# Nanobody replacements against an anti-sigma factor antagonist

Target, an anti-sigma factor antagonist from the Bacteroidota/Chlorobiota group (possibly one domain): MAVKTSTLDGGVGLIEVKGSLAGGEETDQLRRAVAGFADRNYDKLIVDLSGVTYMNSTAIGVLVGAHTSYTRKGWKVKLTGLNKNIDSIFVITKLSLVFDVHDSLDEAKVSFT

Starting nanobody, numbered sequentially along the chain: QVQLVESGGGSVQAGGSLRLSCVASGDISSLKIVGWFRQAPGKEREGVAALRLSLGNTYYADSVKGRFTVSLDNAKNTVYLQMNSLKPEDTALYYCAAKVRLSGYYLPPEEYDYWGQGTQVTVSA

All structures and binding effects here are computed predictions that would need checking by experiment.

## Step 1: Ser54Leu

Ser54, in the binder's CDR2 loop, hydrogen-bonded to target Asp103. Replacing it with leucine was predicted to improve binding, and the variant became the template, the best design so far and the basis for further replacements. Leucine packed against Asp103 instead, an exchange that did not by itself explain the gain.

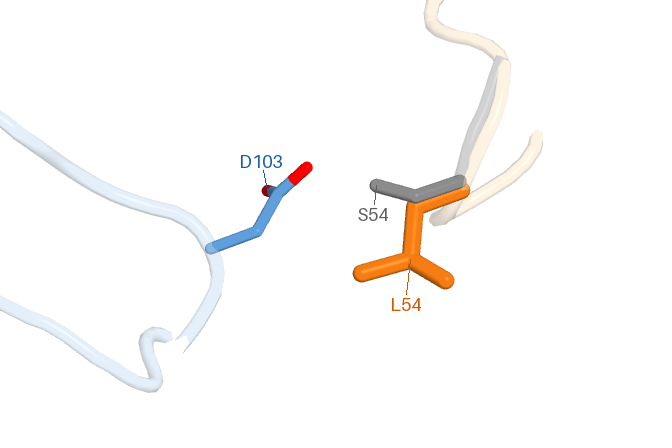
Ser54Leu beside target Asp103, with the old side chain gray, the new one orange and the target blue. Dashes in these pictures mark polar contacts in a single prediction; the text counts only contacts that most of the models share.

## Step 2: Leu102Ile

In CDR3, Leu102 rested on target Val101, His102 and Asp103. Predicted affinity was higher with isoleucine, which joined the template. It kept these partners, while binder Ser103 gained hydrogen bonding to the backbone of target Phe99 and Val101, and binder Arg52 lost its packing on target Asp87. Isoleucine favors extended backbones and may have aligned the loop better with the target's strand.

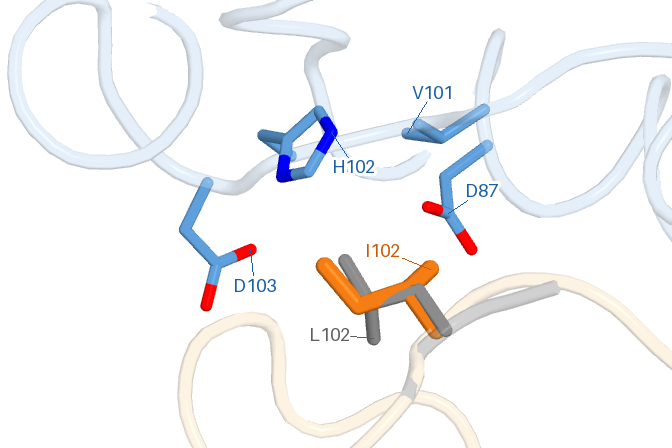
Leu102Ile with target Asp87, Val101, His102 and Asp103.

## Step 3: Glu111Tyr

Glu111 in CDR3 had no consistent contact with the target. Tyrosine was predicted to be harmless but no improvement, so the template stayed. The ring reached target Leu97, but this added hydrophobic contact apparently counted for little.

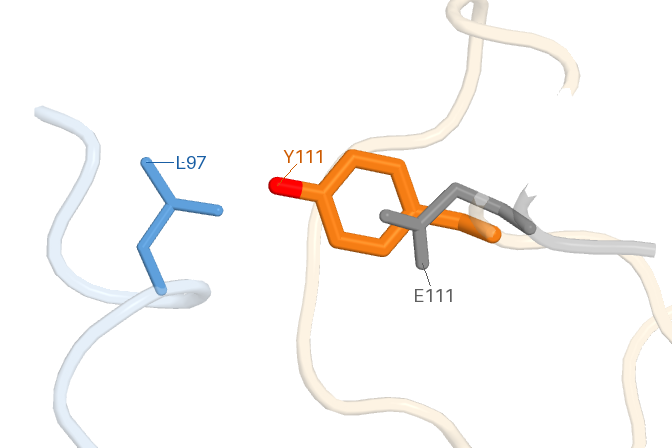
Glu111Tyr with target Leu97.

## Step 4: Arg101Pro

Binder Arg101, in CDR3, only grazed target Asp100. The proline variant was inferior by the score and was dropped. Proline made no lasting target contact. With so little contact to lose, the cost may have come from its ring restricting the loop's backbone.

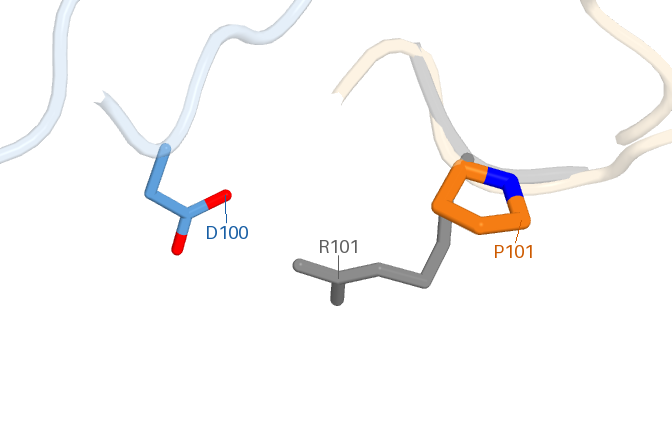
Arg101Pro with target Asp100.

## Step 5: Arg52Met

Arg52 in CDR2 formed salt bridges with target Asp87 and Asp103. Methionine was predicted to impair binding severely and was rejected. The variant could not be placed reliably on the target. A neutral side chain cannot form those bridges, which probably helped tie the binder to both a helix and a loop of the target.

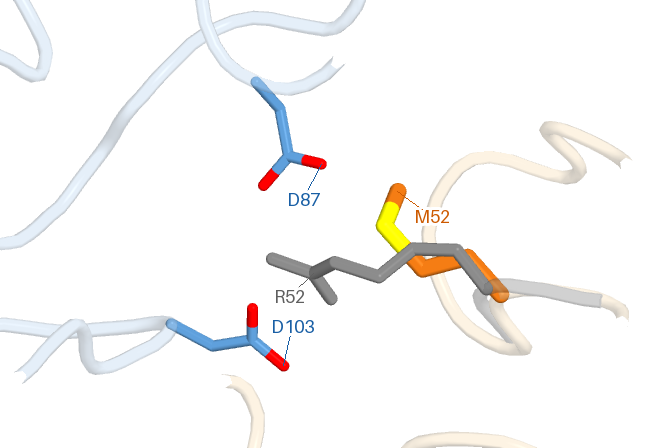
Arg52Met laid onto the template's pose, with target Asp87 and Asp103.

## Step 6: Leu54Arg

The template's Leu54 lay against target Asp103. With arginine there, predicted affinity was about the same, and leucine stayed. Arginine kept the packing and added a salt bridge to Asp103. The cost of desolvating and ordering a long charged side chain may have offset the attraction.

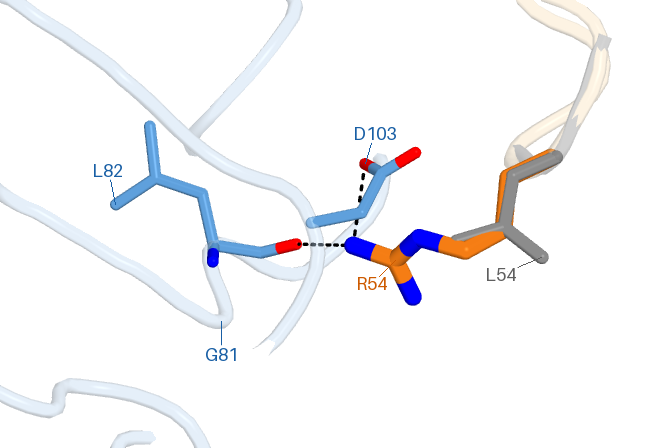
Leu54Arg with target Gly81, Leu82 and Asp103.

## Step 7: Arg52Lys

Lysine replaced binder Arg52, the salt-bridge partner of target Asp87 and Asp103. Predicted affinity was far lower, and arginine was retained. No dependable bound arrangement emerged. Positive charge alone seemed insufficient, perhaps because lysine's single amino group cannot span the aspartates as the broad guanidinium group can.

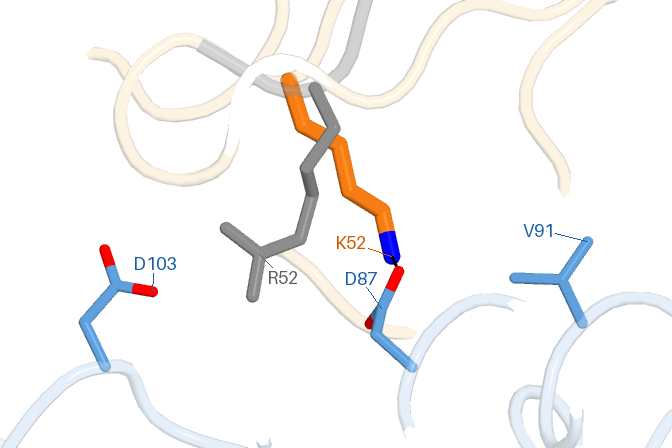
Arg52Lys with target Asp87, Val91 and Asp103.

## Step 8: Leu55Ile

Leu55 in CDR2 packed against target Lys84 and Asp87. Its isomer isoleucine was predicted to be very harmful and was not kept. It touched the same residues, and binder Asn57 and Tyr59 even gained hydrogen bonds to target Asp87. The contacts did not explain the loss, though the site may depend on leucine's exact shape.

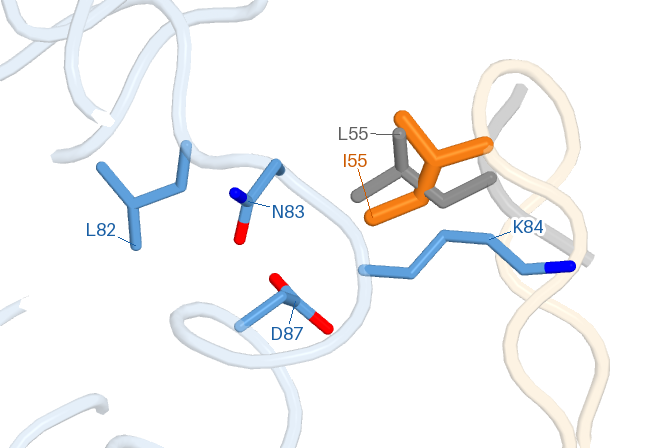
Leu55Ile with target Leu82, Asn83, Lys84 and Asp87.

## Step 9: Lys32Arg

Lys32 in CDR1 leaned on target Asp103 and formed salt bridges with it and with Glu107. The arginine variant was far inferior by the score, leaving the template unchanged. The bridges survived but the packing was lost, while target Asp87 gained packing from binder Arg52 and a hydrogen bond from binder Tyr59. The bulkier group may have fitted poorly, although these changes hardly accounted for so large a drop.

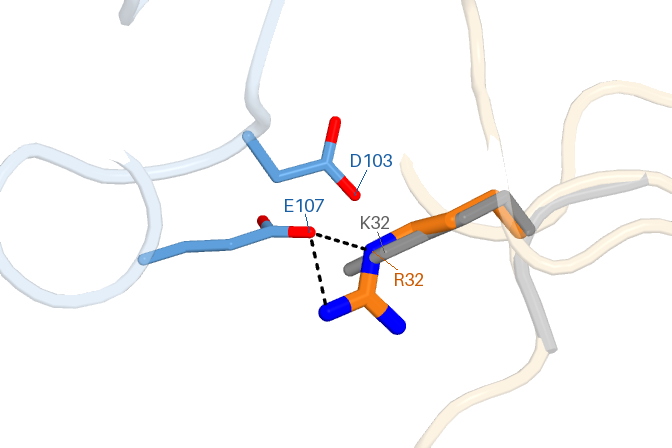
Lys32Arg with target Asp103 and Glu107.

## Step 10: Leu55Asn

Binder Leu55, resting on target Lys84 and Asp87, was changed to asparagine. This was predicted to impair binding greatly and was discarded. The modelled complex was too uncertain to assign contacts. Although similar in size, the polar amide probably could not reproduce leucine's nonpolar fit against the helix.

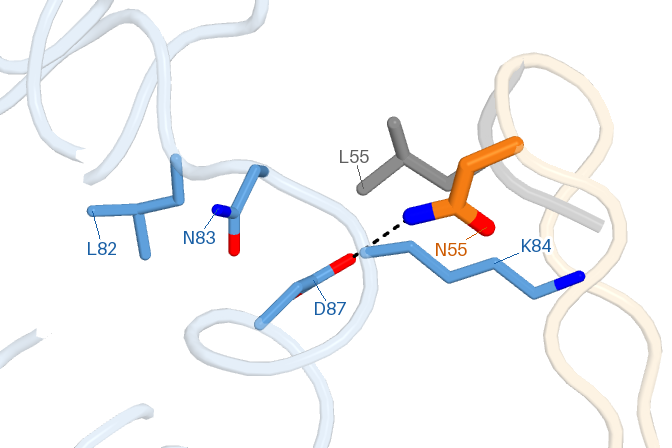
Leu55Asn with target Leu82, Asn83, Lys84 and Asp87.

## Step 11: Arg52His

Histidine took the place of binder Arg52, which linked target Asp87 and Asp103. The replacement was predicted to be highly harmful, so the template stood. The binder's position on the target was uncertain. Being shorter and mostly uncharged, histidine likely lacked both the reach and the charge for these aspartates.

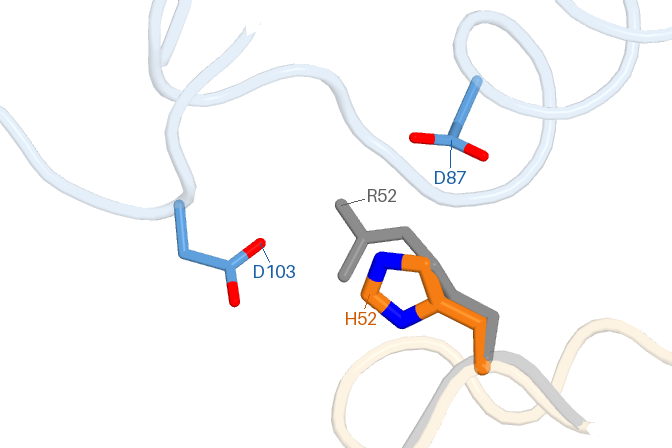
Arg52His superimposed on the template's pose, with target Asp87 and Asp103.

## Step 12: Leu55Gln

This step put glutamine at binder position 55, where leucine contacted target Lys84 and Asp87. Predicted affinity was much lower, and leucine remained. Glutamine kept that packing and added a hydrogen bond to the backbone of target Leu82. The bond apparently could not make up for losing leucine's shape and nonpolar surface.

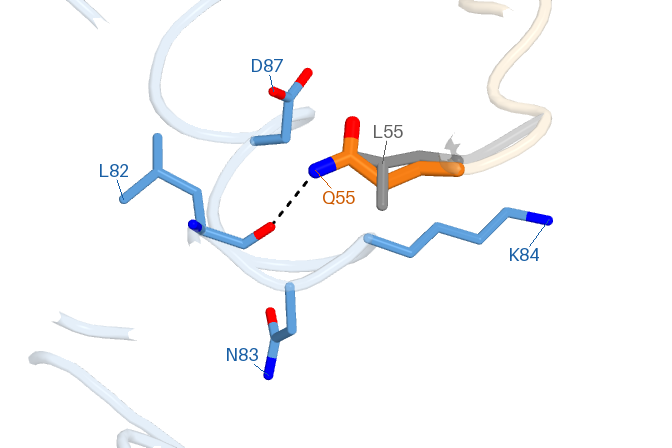
Leu55Gln with target Leu82, Asn83, Lys84 and Asp87.

## Step 13: Ile102Tyr

The template's Ile102 sat against target Val101, His102 and Asp103. Tyrosine was far inferior by the score and was set aside. The prediction gave no trustworthy placement of the binder. A site that accommodated leucine and isoleucine may have been too tight for an aromatic ring.

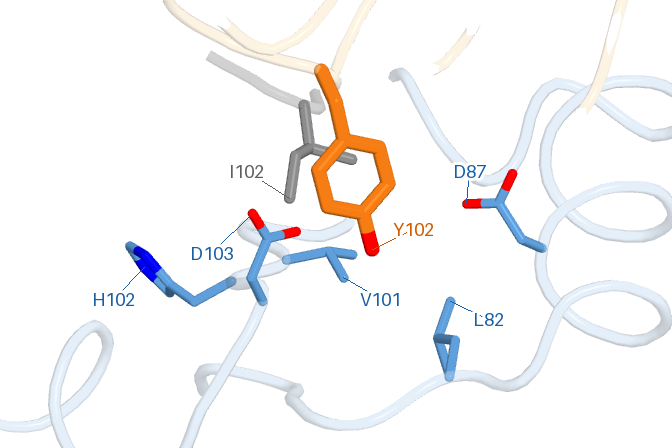
Ile102Tyr with target Leu82, Asp87, Val101, His102 and Asp103.

## Step 14: Tyr106Val

Tyr106 in CDR3 packed against Val91 on a target helix. Valine was predicted to be helpful and entered the template alongside Leu54 and Ile102. Its partner was still target Val91, so the contacts gave no clear reason. A compact aliphatic side chain may simply have fitted that hydrophobic spot more easily.

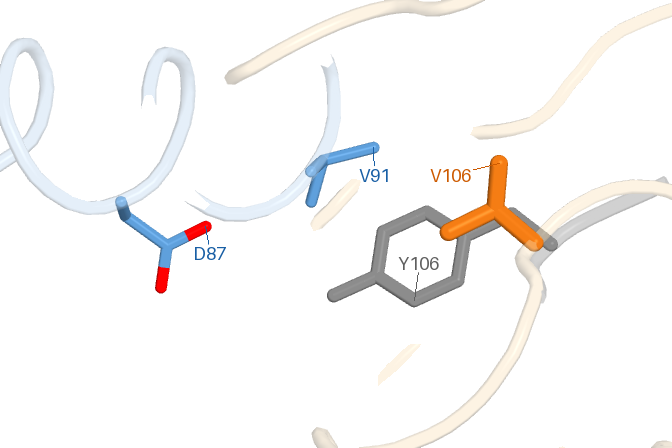
Tyr106Val with target Asp87 and Val91.

## Step 15: Gly56Asp

Gly56 in CDR2 made only glancing contact with target Lys84. Aspartate left predicted affinity essentially unchanged and was not adopted. It too merely brushed the lysine, while binder Asn57 gained a hydrogen bond to target Asp87. The nearby opposite charges formed no salt bridge, which may be why nothing was gained.

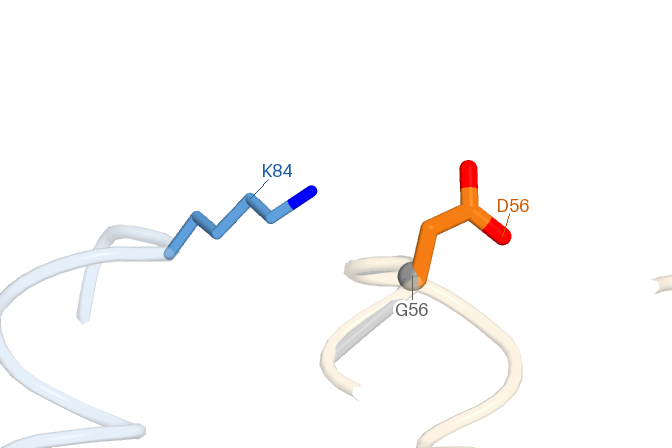
Gly56Asp with target Lys84.

## Step 16: Ser103Pro

The binder's Ser103, in CDR3, hydrogen-bonded to the backbone of target Phe99 and Val101. Proline was predicted to impair binding sharply, and serine stayed. Those bonds gave way to a faint contact with target Ser96, although binder Asn57 gained a hydrogen bond to target Ser88. With neither a hydroxyl nor a backbone NH, proline presumably could not pair with the target's backbone.

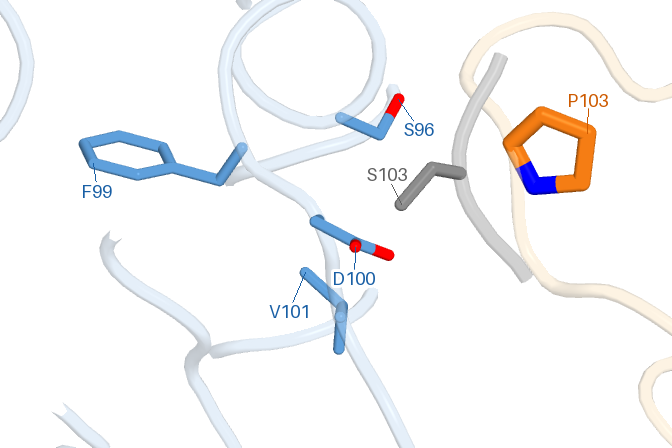
Ser103Pro with target Ser96, Phe99, Asp100 and Val101.

## Step 17: Arg52Pro

Binder Arg52, paired with target Asp87 and Asp103, was replaced by proline. Predicted affinity was far lower, and the variant was dropped. No reliable complex was obtained. Losing arginine's salt bridges was again the likely cause, possibly compounded by backbone strain in CDR2.

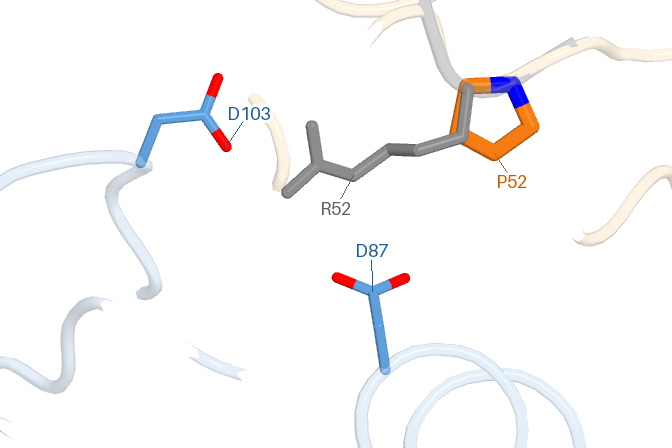
Arg52Pro overlaid on the template's pose, with target Asp87 and Asp103.

## Step 18: Tyr105Thr

Tyr105 in CDR3 lay on target Leu97. Threonine was predicted to be harmless, with no advantage, so the template kept tyrosine. The smaller residue still packed against Leu97, suggesting that this contact did not require an aromatic ring.

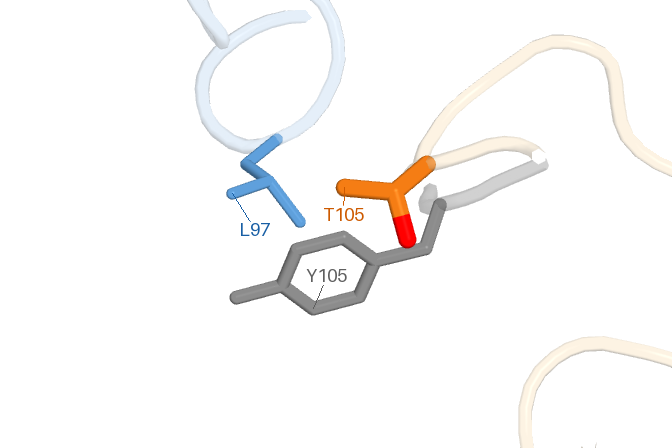
Tyr105Thr with target Leu97.

## Step 19: Leu54Ser

Binder Leu54, in contact with target Asp103, was returned to the original serine. The variant was about level with the template by the score, and leucine stayed. Serine regained its hydrogen bond to Asp103. The contacts did not explain why leucine's earlier advantage was absent, though it may have depended on CDR3, which had since changed.

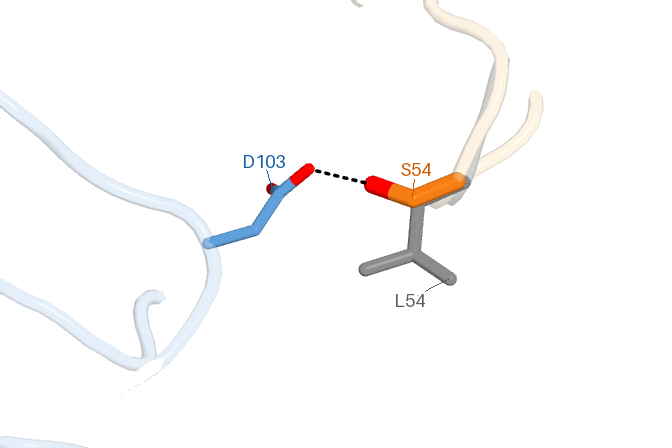
Leu54Ser with target Asp103.

## Ser54Leu/Leu102Ile/Tyr106Val

The best design overall carried Ser54Leu/Leu102Ile/Tyr106Val. Its predicted affinity was far higher than that of the starting nanobody, and its interface was modelled with confidence.

Final sequence: QVQLVESGGGSVQAGGSLRLSCVASGDISSLKIVGWFRQAPGKEREGVAALRLLLGNTYYADSVKGRFTVSLDNAKNTVYLQMNSLKPEDTALYYCAAKVRISGYVLPPEEYDYWGQGTQVTVSA

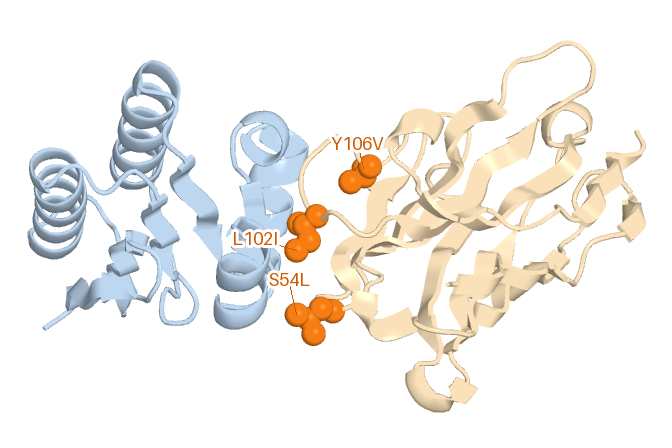
The whole final complex, with the target pale blue, the binder pale orange and the side chains of Ser54Leu/Leu102Ile/Tyr106Val as orange spheres.

The predictions favored specific basic side chains facing the target's acidic patch: binder Arg52 for target Asp87 and Asp103, and binder Lys32 for target Asp103 and Glu107. They also favored well-fitted aliphatic residues, with binder Leu55 on target Lys84 and Asp87, binder Ile102 on target Val101 through Asp103, and binder Val106 on target Val91. Binder Ser103 supplied hydrogen bonds to the target backbone. Binder Asn57, Tyr59 and Gly104 also made contacts but were never varied.

Binder position 54 was more permissive, accepting leucine, arginine or, in the final background, serine. Positions 56, 105 and 111 each tolerated the one replacement tried. The predictions argued against swapping lysine and arginine at binder positions 32 and 52, removing the charge at 52, placing isoleucine or a polar amide at 55, putting tyrosine at 102, and introducing proline at 101 or 103. An added contact alone was no assurance of higher predicted affinity.